Target, a DUF2505 family protein from Actinomycetes: MRHPGGPTVDEPEDPDVAKSLTAQLDIATDLVTAYSLVTDESYVNDVATATGGTDVTVSVTPTHGGGADVVSSRTLPADVPSYAKAMIGETISLTETRTFGPAAADGSRDGTITVAFAGAPVVITGTLRLSAGGGGTLVAVEMTIKAAVPFVGGKIEQLCADQIEAALRQEEKIANSRV

Starting design, a 66-residue minibinder: MKKRRDDRDRLYREVLEDIERIIMEMLRRRRGSGDSGEDDDDFDDFILPLIYALIALSALFKRRRR

The predicted pose of the binder on its target:
Amino acid sequence: MRHPGGPTVDEPEDPDVAKSLTAQLDIATDLVTAYSLVTDESYVNDVATATGGTDVTVSVTPTHGGGADVVSSRTLPADVPSYAKAMIGETISLTETRTFGPAAADGSRDGTITVAFAGAPVVITGTLRLSAGGGGTLVAVEMTIKAAVPFVGGKIEQLCADQIEAALRQEEKIANSRV
Amino acid sequence: MKKRRDDRDRLYREVLEDIERIIMEMLRRRRGSGDSGEDDDDFDDFILPLIYALIALSALFKRRRR
């Protein structure tokens, strides 16, 4: 006899897939207002600055069905090894692209996120989903971190995942300070 | 004091040491290959991306420490 109601946990990770991160952000306002906030240039700029960025740029481009493409970049301080400082300097550029699709009948939106560092073989990609829930708006985030370097890629991926999760918690805090 | 933060800091330092060791080994192999003149393609294809990976990681980690 089948086990009805037994939980279906996520299947084991593909052994060749990079590190996965799952998070959920809660924004204490309705879905329409939350969407306006997360696609607002001032908000995106504030998040980038609050997380240490300088020389911040933000571009929000409306897309089909009320969607949007949000591209931001920023310069971050970094620990550059002494032998590379003359070539690279002491900073690195980060570019983040978020897309948001059209609203479904219930107002929810699916989207994507990509984070890249200029010149680095570290690629972070994922999905976003905005939906009503918890008395406000839920943002479900699933990301994959791939570091295409020999021997240490998995360790880099794990450390990146931990820091990205912390950054998402900070973004959640900033969003809620605006509502 | 948070134990998890200390363990992450230790892992971060271990990864930095591993990356530096790999870079130095790659640089030693370039010199030992015996090709006359510099082989900038190996530097651009392997060493520089590894340096950039270290730098990207440090930028993420440095954010937490400010």

The binder lies against a largely nonpolar site formed by the target's helices, strands and loops, chiefly around residues 76–92, 117–122 and 148–163. The binder's second helix makes most of the contacts, with help from its first. All structures and binding effects here, however plausible, are computed and have not been measured. Each trial substitutes binder residues in the working design, the best one so far.

Trial 1. R64, in the second helix, only grazes the target's Q163. If we introduce R64Q, should we expect the binder to improve?

Prediction: No, expect no meaningful change. Glutamine rests against the target's Q163 and A166, but these peripheral contacts seem to add little. The working design keeps R64.

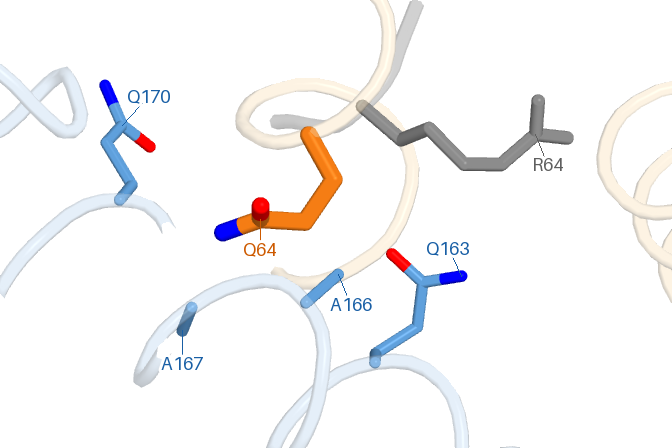
R64Q near the target's Q163 and A166, with the old side chain gray, the new one orange and target residues blue. The close-ups each come from a single predicted structure, whose polar contacts are dashed; only those that persist from model to model count as bonds in the text.

Trial 2. R8, in the first helix, lies against the target's D162. Does R8K reduce the binder's affinity?

Prediction: No, computed affinity stays about the same. Lysine makes only faint contact with D162, but it preserves the positive charge near that acid, which may be enough. R8 stays.

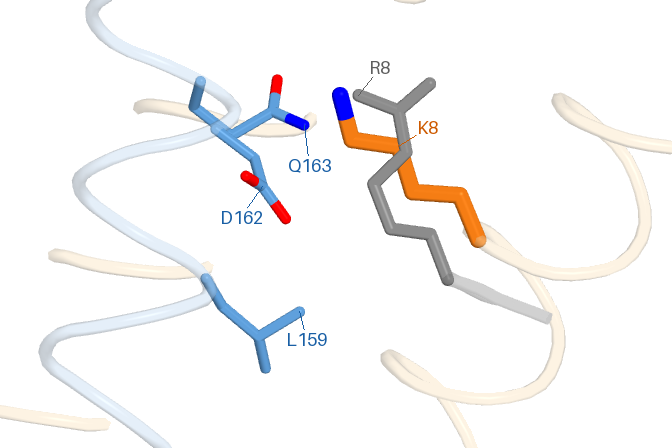
R8K beside the target's L159, D162 and Q163.

Trial 3. A56, in the second helix, touches the target's F117. Does A56F loosen the binder's hold?

Prediction: No, the modelled hold becomes far firmer. Phenylalanine keeps the F117 contact and also reaches the target's V122, I156 and C160, apparently filling a hydrophobic pocket that alanine leaves mostly empty. The binder's I51 also shifts onto the target's A84, M87 and I88. A56F joins the working design.

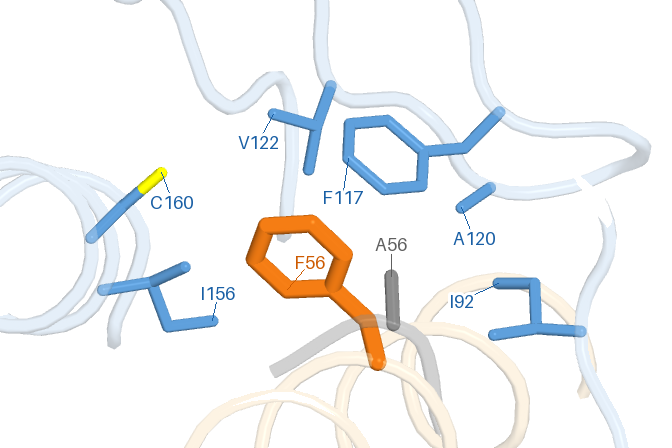
A56F among the target's F117, V122, I156 and C160.

Trial 4. P49, early in the second helix, brushes the target's P121, V149 and P150. Would the P49T variant be a stronger or a weaker candidate?

Prediction: Stronger, it seems. Threonine settles against the target's P121, and the binder's L48 now meets the target's I88. Replacing proline restores a backbone NH and may let this end of the helix seat more comfortably. P49T is carried forward.

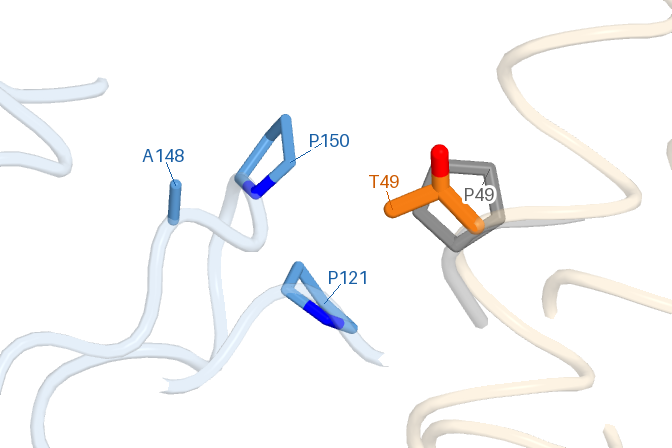
P49T near the target's P121, A148 and P150.

Trial 5. In the second helix, Y52 contacts the target's I88, G119 and A120, while L57 contacts its I156 and L159. How does binding shift, if at all, with Y52T+L57W?

Prediction: It shifts sharply downward, and the binder can no longer be placed reliably on the target. Threonine may leave a gap where the ring was, or tryptophan may crowd the target's helix, but the two effects cannot be separated. Neither substitution is kept.

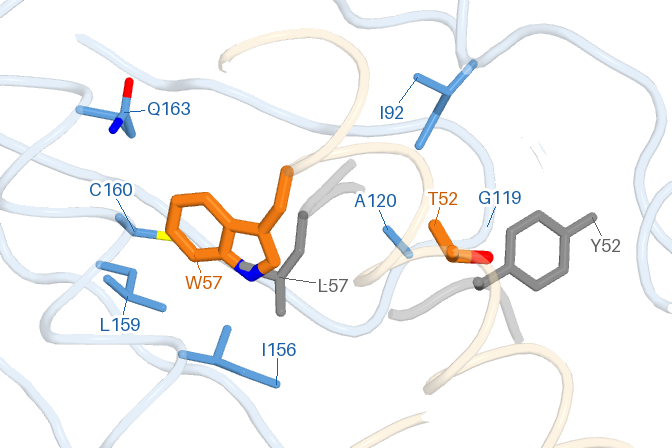
Y52T+L57W with the target's G119, A120, I156 and L159.

Trial 6. I55, midway along the second helix, nestles against the target's V80, I88 and I92. Does binding get worse or better with I55H?

Prediction: Worse, most likely. Histidine retains those neighbors, adds the target's A78 and forms a hydrogen bond to the backbone of its T91. That bond may not repay the cost of burying a polar ring among nonpolar side chains. I55 remains.

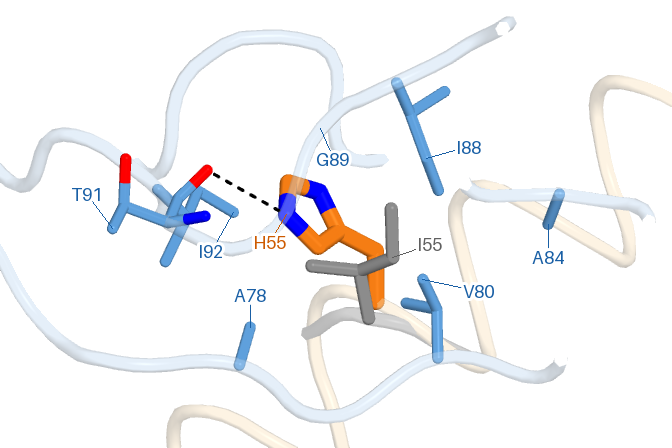
I55H among the target's V80, I88, T91 and I92.

Trial 7. L54, in the second helix, leans on the target's V80. If we introduce L54N, should we expect an improvement?

Prediction: No, expect a steep decline. Asparagine scarcely reaches the target's P81, and the binder's I51 loses the target's A84 and M87. A polar amide is probably a poor cover for this nonpolar patch. The working design retains L54.

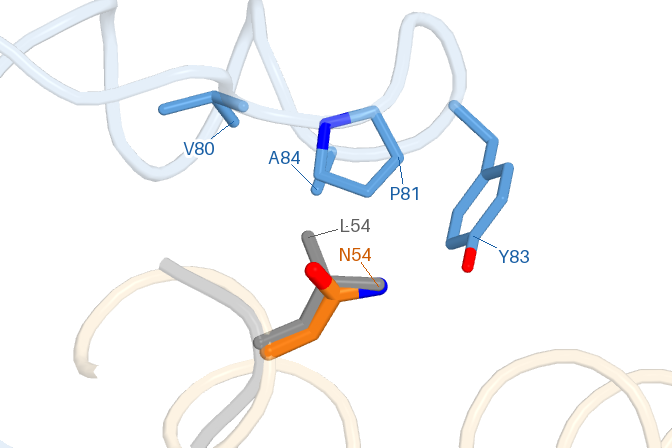
L54N near the target's V80, P81 and Y83.

Trial 8. The binder's I55 sits against the target's V80, I88 and I92. Does I55F reduce affinity?

Prediction: Yes, predicted affinity falls greatly. Phenylalanine additionally touches the target's A78 and E90, but the binder's L48, Y52 and L54 each lose a contact. Since histidine also fares poorly, shape probably matters beyond polarity: a flat ring may push the helix out of position where branched isoleucine fits. I55F is dropped.

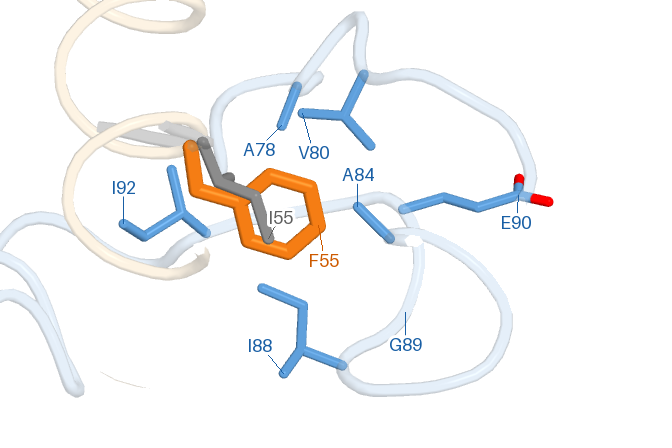
I55F among the target's A78, V80, I88, E90 and I92.

Trial 9. The binder's F56 occupies the pocket lined by the target's F117, V122, I156 and C160. Does F56Y weaken the hold?

Prediction: Yes, the expected hold is much weaker, and no trustworthy model of the complex emerges. Tyrosine adds only a hydroxyl, so the pocket probably lacks either room or a hydrogen-bonding partner for it. F56 stays.

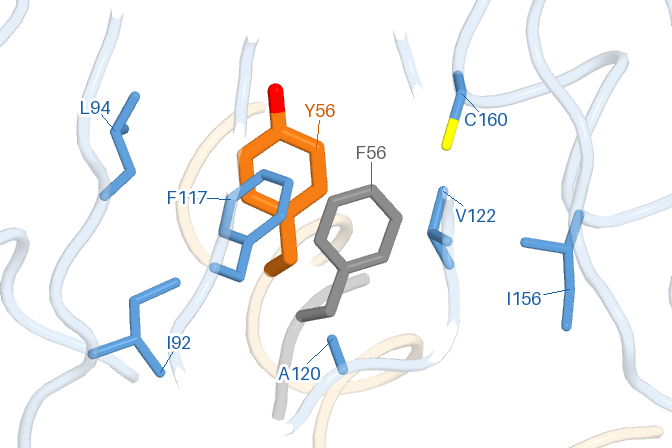
F56Y with the target's F117, V122, I156 and C160.

Trial 10. I22, in the first helix, has no consistent target contact, and L50, in the second, just skims the target's V149. Would I22L+L50F make a stronger or a weaker candidate?

Prediction: Stronger, it seems. F50 lies against the target's V149 and P150, while L22 lightly touches its F151. An aromatic ring suits a proline surface, so better coverage of this loop is a plausible cause, though neither substitution is tested alone. Both enter the working design.

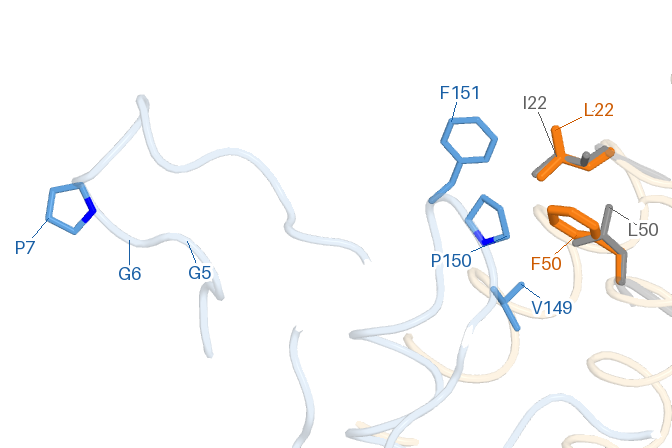
I22L+L50F near the target's V149, P150 and F151.

Trial 11. In the first helix, R8 contacts the target's D162 and Y12 contacts its L159. Which way, if any, does binding shift with R8M+Y12I?

Prediction: It shifts downward. Each new side chain keeps its predecessor's partner, so the direct contacts do not explain the result. Losing the charge near D162 or the broad ring over L159 could be responsible. The pair is set aside.

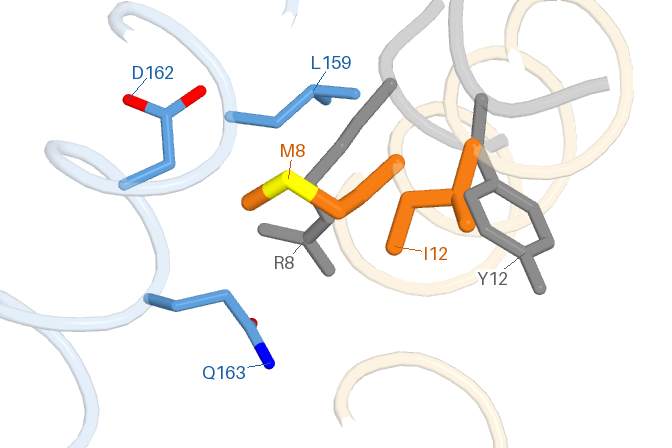
R8M+Y12I beside the target's L159, D162 and Q163.

Trial 12. In the present working design, I55 touches the target's V80 and I88. Does binding get worse or better with I55H in this setting?

Prediction: Worse, most likely. The hydrogen bond to the target's T91 backbone reappears, as do contacts with its A78 and I92, but the binder's L48, I51 and Y52 each lose a partner. Again the ring seems to disturb nearby packing. Isoleucine is retained.

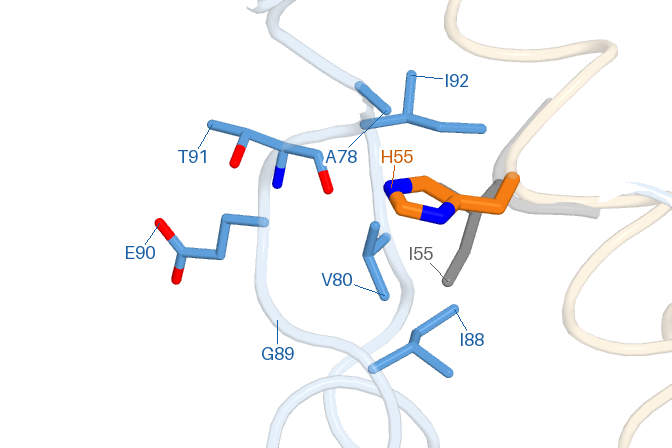
I55H with the target's A78, V80, I88, T91 and I92.

Trial 13. R63, late in the second helix, rests on the target's G52. If we introduce R63L, should we expect the binder to improve?

Prediction: Yes, improvement is expected. Leucine meets the target's L76, a natural hydrophobic partner. Elsewhere, the binder's R8 gains a salt bridge to the target's D162 and F56 reaches the target's I92, so some benefit may come from the whole binder resettling. R63L is adopted.

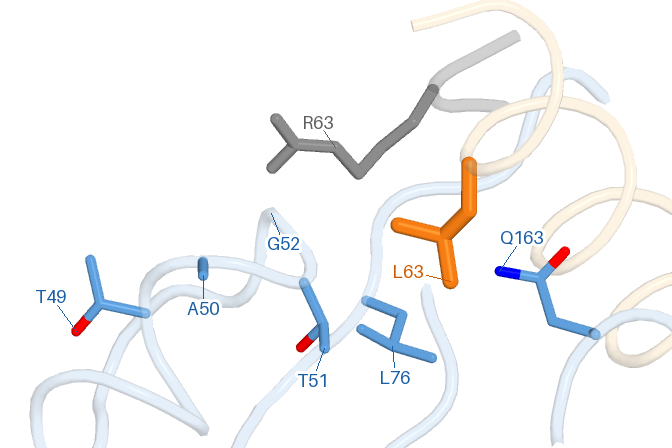
R63L near the target's T51, G52 and L76.

Trial 14. S58, in the second helix, lightly contacts the target's A78, D79 and V80, while R66, at the binder's tail, has no lasting partner. Does S58Y+R66Q reduce affinity?

Prediction: Yes, computed affinity drops. Tyrosine spreads over the target's D79, V80 and P81, and glutamine grazes its G52, yet the binder's I23, L48 and I51 lose contacts. The bulky ring may prop the binder away, although the lost charge could also matter. Neither is carried forward.

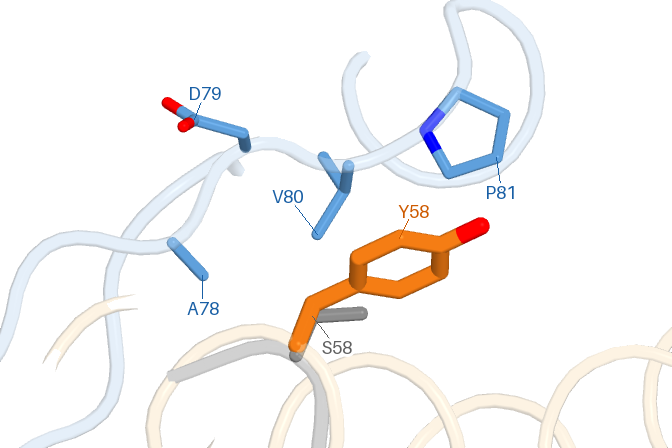
S58Y beside the target's A78, D79, V80 and P81.

Trial 15. E20, in the first helix, lies against the target's P81 and Y83 and forms a hydrogen bond with Y83. Does E20R loosen the hold?

Prediction: Yes, the modelled hold is reduced. Arginine finds no stable contact with the target. Glutamate can accept a hydrogen bond from a tyrosine hydroxyl, which arginine's side chain cannot, and that loss is a likely reason. E20 stays.

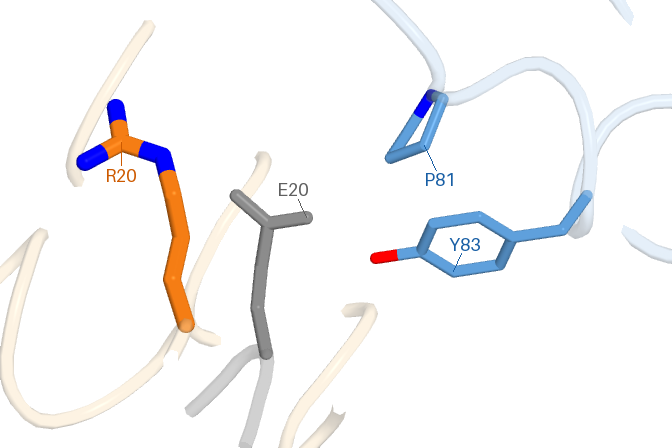
E20R near the target's P81 and Y83.

The best design overall carries I22L+P49T+L50F+A56F+R63L. It is predicted to bind far better than the starting design, and its interface is modelled with confidence.

Final design: MKKRRDDRDRLYREVLEDIERLIMEMLRRRRGSGDSGEDDDDFDDFILTFIYALIFLSALFKLRRR

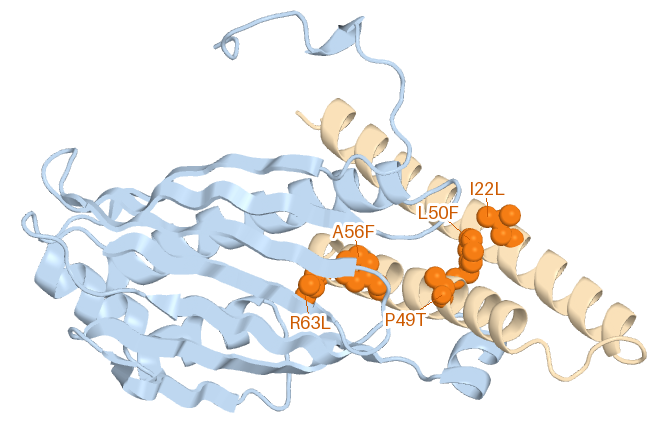
The final complex, with the target pale blue, the binder pale orange and side chains that differ from the start as orange spheres.

For this target, the predictions favor a closely fitted hydrophobic face on the binder's second helix. Position 56 does best with phenylalanine, in the pocket formed by the target's I92, F117, V122, I156 and C160. Position 55 prefers isoleucine against the target's V80 and I88, and position 54 prefers leucine beside the target's P81 and Y83. Toward the ends of the helix, T49 by the target's P121 and L63 by its L76 are favored. F50, against the target's V149 and P150, is supported only together with L22, and the case for keeping Y52 and L57 likewise rests on a paired change.

Around the rim, the predictions favor E20 as a hydrogen-bond acceptor for the target's Y83 and, more tentatively, a positive charge at position 8 near the target's D162. They weigh against tyrosine at 56, histidine or phenylalanine at 55, asparagine at 54, arginine at 20 and possibly bulk at 58. Extra contacts seem to help only when the side chain fits without disturbing its neighbors.